# Nanobody changes against a glyoxalase-like domain-containing protein

The target is a glyoxalase-like domain-containing protein from Actinomycetes.

Target sequence: MATYIKSVTFDCADALVVGRFWAAALGGELEEDSTSDKSFVEAPGWGGPNLWFQRVPESKTTKLRMHFDLRAPDGVAAEVKRLEALGATVADNQREDDQREDDQGELVVMRDPEGNEFCVEL

Starting nanobody, numbered sequentially along the chain: EVQLVESGGGVVQPGRSLRLSCAASGFTISSHNMHWVRQAPGKGLEWIGNIFSSGRTFYNPSLKSLVTISRDDSTNTLYLQMNSLRAEDTAIYYCARISGMKDEGERLYWGKGTLVTVSS

All structures and effects of sequence changes described here are computed predictions, not measurements.

## F52L/S54E/R56S

The F52L/S54E/R56S mutant's predicted affinity sinks far below that of the starting design, which remains the baseline. In the binder's CDR2, F52 rests against target G28, E29, E42 and P44, while S54 hydrogen-bonds to target E29 and R56 forms a salt bridge with it. The mutant cannot be placed reliably, but removing a positive charge and adding a negative one near E29 may cause repulsion.

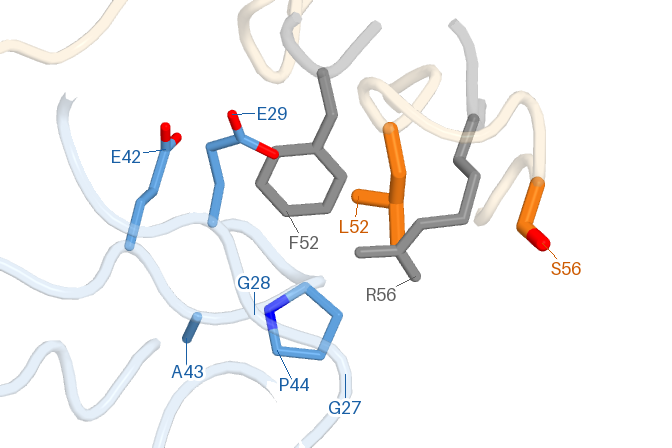
F52L and R56S near target E29, E42 and P44, with old side chains gray, new ones orange and target residues blue. These views use one predicted model apiece and draw its polar contacts as dashes; the text counts only contacts that most of the models share.

## H35F/S99N/M101R

When H35F/S99N/M101R is modeled, the complex is strongly destabilized. In the baseline, binder H35 and S99 hydrogen-bond to target E42 and E31 respectively, and M101 lies across target E31, D33, S34, K38 and S39. Phenylalanine cannot supply histidine's hydrogen bond, though without a dependable mutant structure the cause stays open.

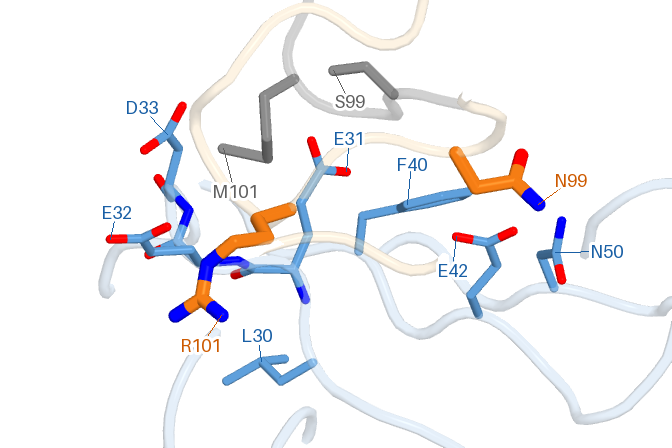
M101R and S99N, laid onto the baseline's pose, near target E31, D33 and F40.

## N33E/I98T/S99T

Against the target, N33E/I98T/S99T is predicted to perform far worse than the baseline. No clear binding mode emerges. Binder N33 originally hydrogen-bonds to target E42, so a glutamate here probably sets two acids against each other. Threonine also offers less hydrophobic surface than binder I98 for covering target F40.

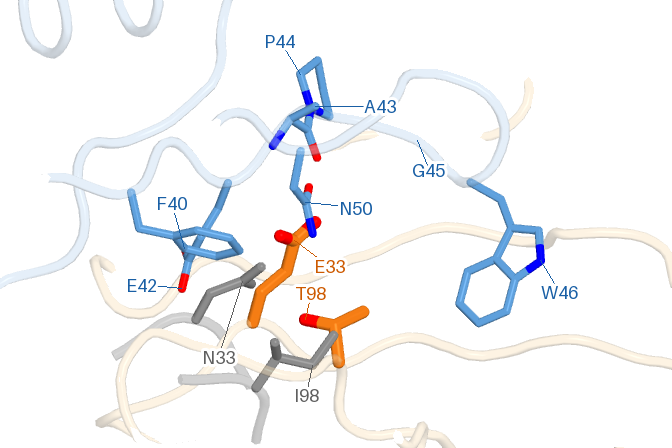
N33E and I98T beside target F40, E42 and W46.

## N50L/S53Y

If the binder takes on N50L/S53Y, its engagement with the target is expected to be impaired. Binder N50 only grazes target G45, whereas leucine packs against target P44. Binder S53 holds target E29 through backbone and side-chain hydrogen bonds; tyrosine instead bonds to the target's L30 backbone and leans on E31 and E32. The added packing apparently fails to repay the loss at E29.

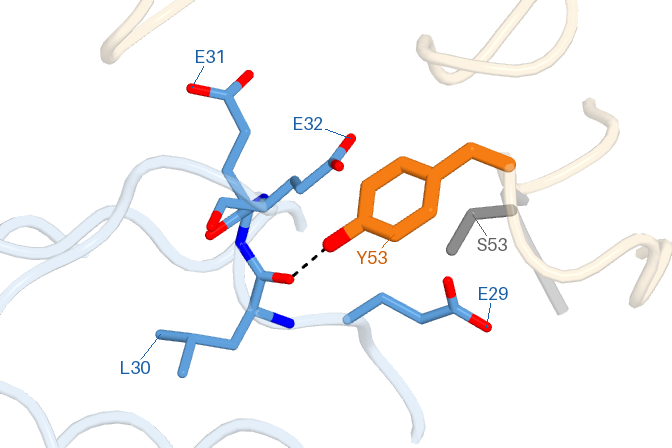
S53Y alongside target E29, L30, E31 and E32.

## N33D/G100N

The N33D/G100N mutant's predicted affinity falls far below the baseline's, and its position on the target is uncertain. Aspartate puts a negative charge where binder N33 bonds to target E42. Binder G100 bonds through its backbone to target E31, an arrangement that a side chain might disturb.

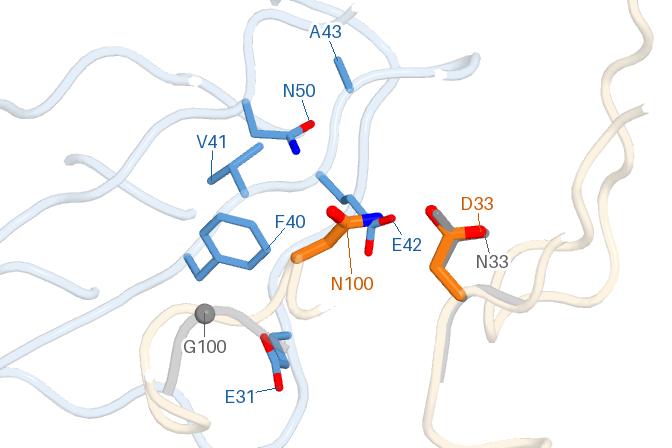
G100N and N33D, superimposed on the baseline's pose, near target E31, F40 and E42.

## I98R/G100F

Modeling I98R/G100F gives a less stable complex than the baseline. Binder residue 98 leaves target F40 for W46, while the new phenylalanine covers target F40, E42, N50 and W52. Binder L108 and W110 gain packing on target W46, but binder residues 99 to 101 lose contacts with target E31. This suggests that CDR3 rearranges unfavorably around the larger side chains.

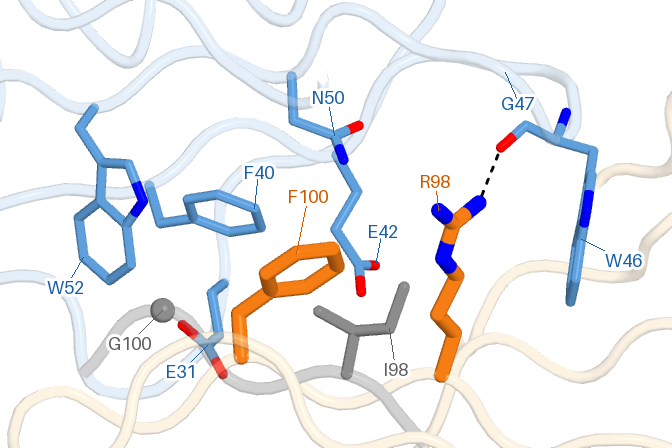
G100F and I98R among target F40, E42, W46 and W52.

## S31G/M101L

Against the target, S31G/M101L is predicted to perform better, and it becomes the baseline. Leucine keeps all of methionine's packing partners and adds target F40, while binder E106 gains packing on target K6 and W52. Glycine gives up a hydrogen bond to target E32, and binder S54 and R56 lose bonds to target E29. A better hydrophobic fit at F40 may outweigh these losses, although neither change is tested alone.

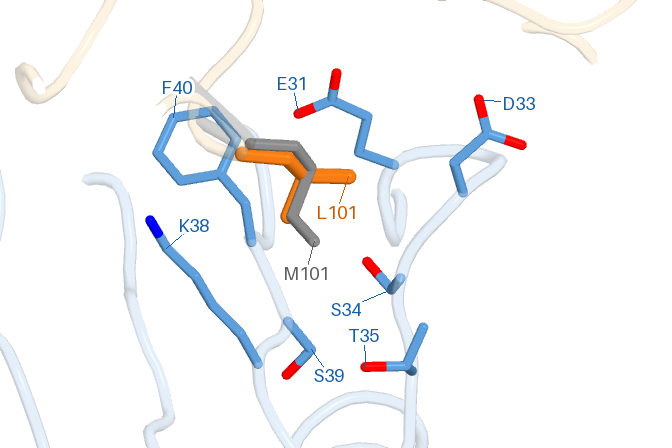
M101L beside target E31, D33, S34, K38, S39 and F40.

## G31K/S53Y/L101E

With G31K/S53Y/L101E, the binder's engagement is expected to be severely impaired. The lysine, like glycine before it, hardly reaches target E32, and the tyrosine trades hydrogen bonds with target E29 for ones with the L30 and E31 backbone. Glutamate at binder position 101 abandons leucine's whole patch, plausibly because target E31 and D33 repel it.

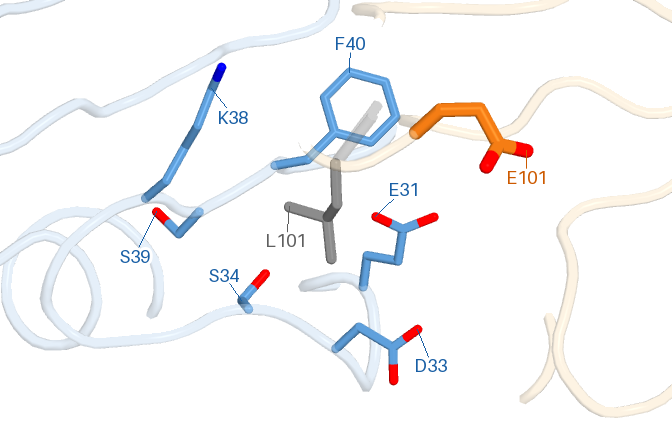
L101E with target E31, D33, K38 and F40.

## N50Q/G100R

The N50Q/G100R mutant's predicted affinity drops below the baseline's. The glutamine bonds to the target's G45 backbone, and the arginine keeps glycine's backbone bond to target E31 while adding a salt bridge to E42. However, binder R97 and S99 lose their bonds to target E31, and I98 comes off target F40. The new salt bridge seems to cost its neighbors too much.

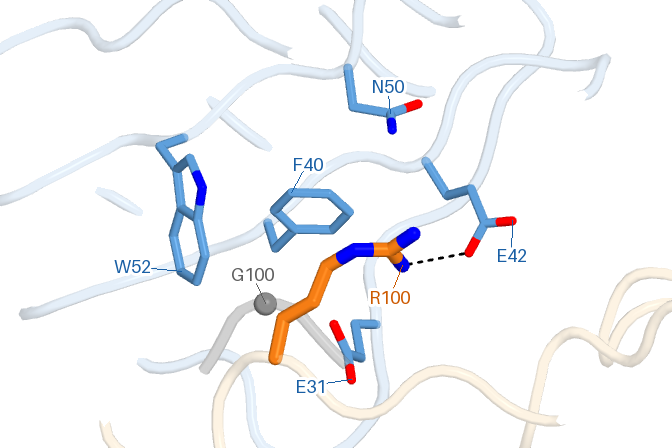
G100R among target E31, F40, E42 and W52.

## F52R/L101K

When F52R/L101K is modeled, the complex is greatly destabilized and has no well-defined arrangement. Baseline F52 packs against target G28, E29 and P44, and L101 fills the patch that includes target E31 and F40. Despite the nearby acids, both sites appear to prefer hydrophobic packing to a positive charge.

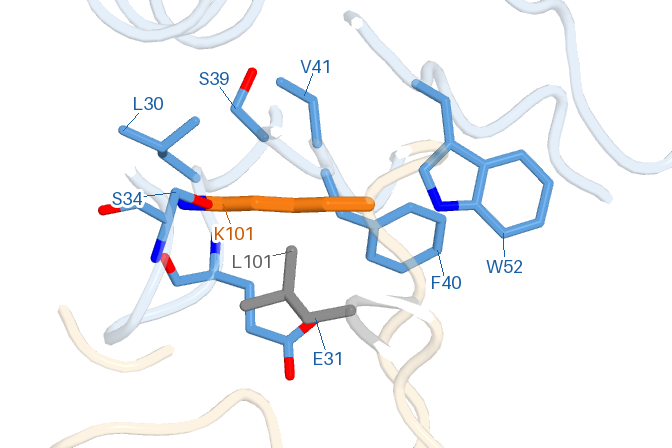
L101K, placed on the baseline's pose, near target E31, S34, S39 and F40.

## S99R/L108D

Against the target, S99R/L108D is predicted to fare much worse than the baseline. Binder residue 108 exchanges a faint contact with target W46 for a salt bridge to target K6. The arginine loses serine's bond to target E31 and sits near that same lysine, where repulsion is likely. Binder H35 also loses its bond to target E42, suggesting a disturbance beyond CDR3.

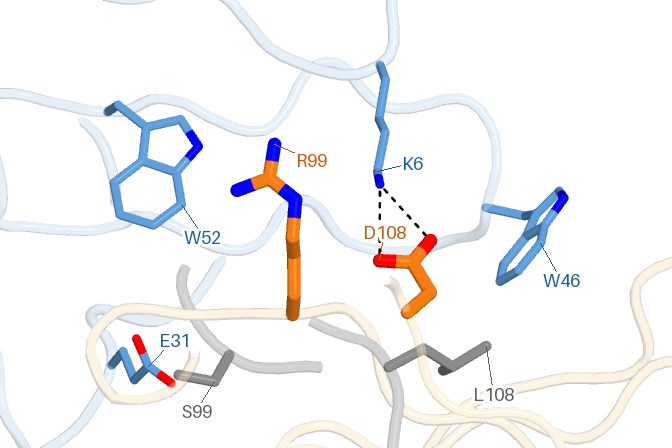
S99R and L108D with target K6, E31, W46 and W52.

## N50D/S99G/G100P

If the binder adopts N50D/S99G/G100P, its predicted engagement weakens sharply. The aspartate gains a bond to the target's G45 backbone, but binder residue 99 lets go of target E31. Proline, which has no backbone NH, merely packs against target E31 and W52, where glycine makes hydrogen bonds. Binder L101 also slips off target K38 and S39, consistent with a distorted loop.

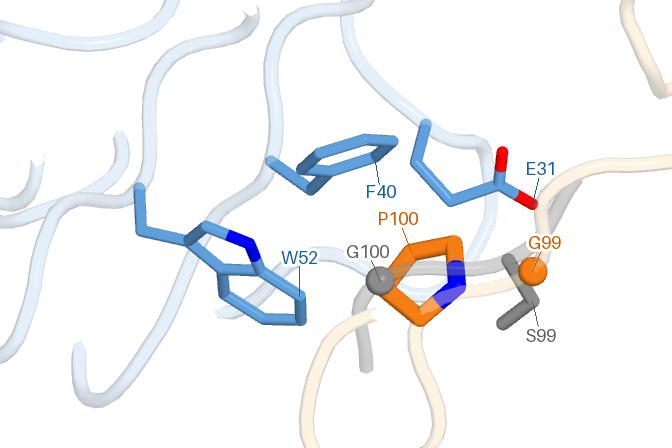
G100P and S99G near target E31, F40 and W52.

## R56S/F58D/L101S

The R56S/F58D/L101S mutant's computed affinity lies far below the baseline's. In the baseline, R56 bonds to the target backbone at G27 and G28, F58 rests on target P44, and L101 anchors CDR3. Short polar replacements probably strip contact from both loops, though the mutant's structure is too uncertain to confirm this.

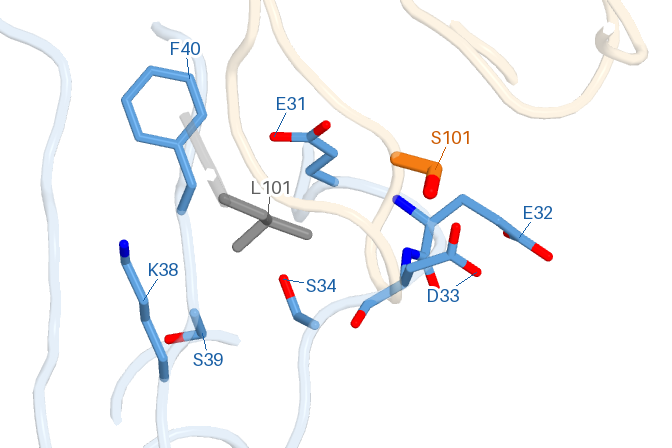
L101S, overlaid on the baseline's pose, with target E31, D33, K38 and F40.

## R56Y/S99G/E106D

Modeling R56Y/S99G/E106D heavily destabilizes the complex and yields no trustworthy placement. Binder E106 normally packs along target K6, F40 and W52 and hydrogen-bonds to target N50. Aspartate keeps the charge but may be too short for this role. The other changes remove side chains that bond to target G27, G28 and E31, and could matter as much.

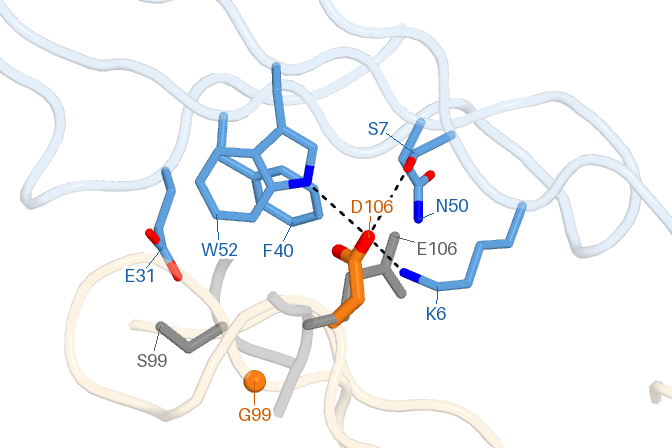
E106D and S99G with target K6, E31, F40, N50 and W52.

## S54D/G105D

Against the target, S54D/G105D is expected to perform worse than the baseline. Both original residues make little contact. Binder D105 gains a salt bridge to target K6, but D54 lands near the like charge of target E29. That repulsion, along with lost CDR3 contacts to target E31, W46 and W52, may outweigh the gain.

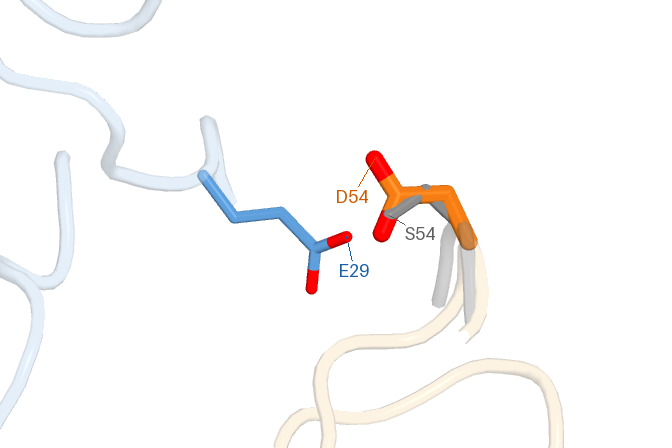
S54D next to target E29.

## G31D/N33V/S53G

If the binder takes on G31D/N33V/S53G, its engagement is predicted to suffer greatly. No reliable complex is found. Valine and glycine cannot make the side-chain hydrogen bonds that binder N33 and S53 form with target E42 and E29, and the aspartate may be repelled by target E32.

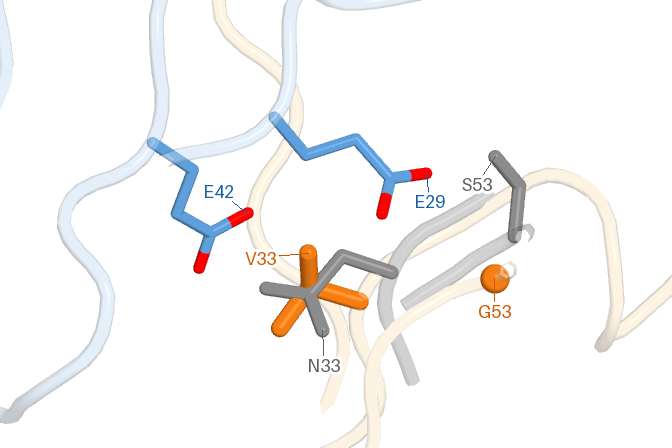
N33V and S53G with target E29 and E42.

## H32R/I98L/L108W

The H32R/I98L/L108W mutant's predicted affinity rises above the baseline's, so all three changes are carried forward. Binder H32 only brushes the target, whereas arginine lies along target E32 and forms a salt bridge with D33. Leucine at binder position 98 keeps target F40 and E42 but releases W46, against which the new tryptophan now packs. Turning marginal contacts into a charge pair and aromatic packing plausibly explains the gain, though the contributions cannot be separated.

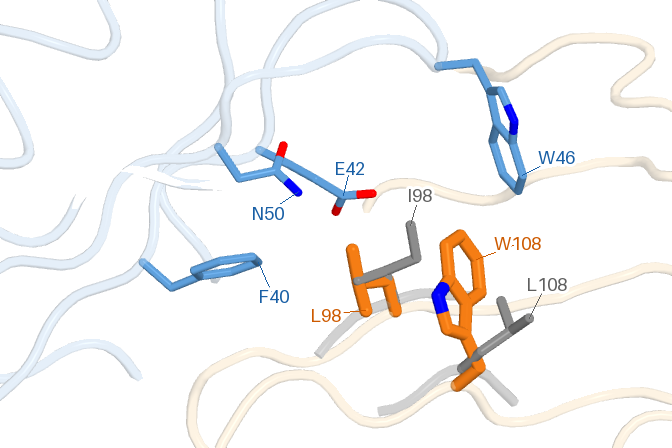
I98L and L108W beside target F40, E42 and W46.

## G100R/E106R

When G100R/E106R is modeled, the complex is far less stable than the new baseline, and the changes are dropped. Binder R100 forms salt bridges with target E31 and D33 in place of glycine's backbone bonds to target E31 and W52. Binder R106 loses all of glutamate's contacts with target K6, F40, N50 and W52, perhaps because K6 now repels it.

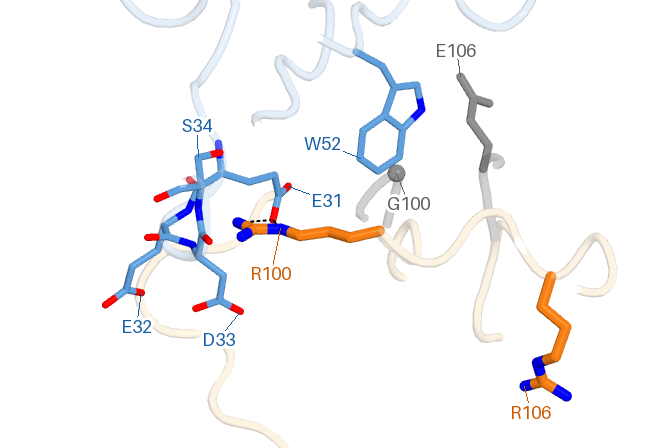
E106R and G100R near target E31, D33 and W52, with the baseline binder laid onto the mutant's pose.

## Final design and what the predictions favor

The best design is S31G/H32R/I98L/M101L/L108W, which is predicted to bind far better than the start and has a confidently modeled interface.

Final sequence: EVQLVESGGGVVQPGRSLRLSCAASGFTISGRNMHWVRQAPGKGLEWIGNIFSSGRTFYNPSLKSLVTISRDDSTNTLYLQMNSLRAEDTAIYYCARLSGLKDEGERWYWGKGTLVTVSS

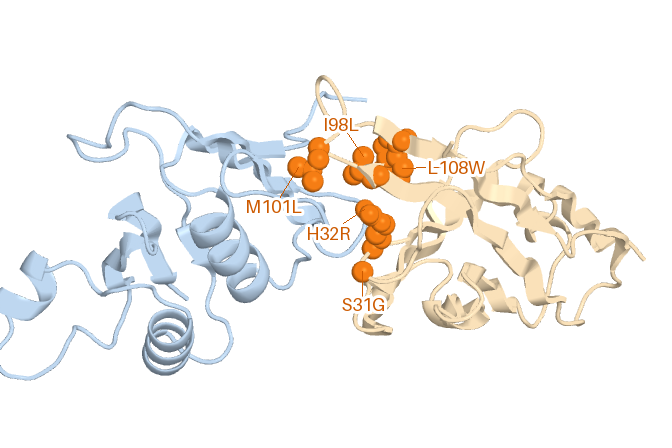
The whole final complex, with the target pale blue, the binder pale orange and side chains that differ from the start as orange spheres.

Every mutant combines changes, so preferences at single positions are inferences. The predictions favor compact hydrogen-bonding residues facing the target's acids: binder N33 and H35 at E42, S53 at E29, and S99 and the G100 backbone at E31. Binder R32 and R97 add salt bridges to target D33 and E31, while binder E106 has the charge and reach to engage target K6 and N50.

They also favor hydrophobic packing around these bonds. Leucines at binder positions 98 and 101 suit target F40, aromatic rings at 52 and 58 suit target P44, and binder W108 joins framework V37 and W47 around target W46.

The predictions argue against acids at binder positions 33 and 54, a bulky ring at 53, charged or small polar residues at 101, and replacing S99, G100 or E106. Designs that gain a salt bridge or extra packing while disrupting the bonds from CDR3 to target E31 consistently fare worse in the models.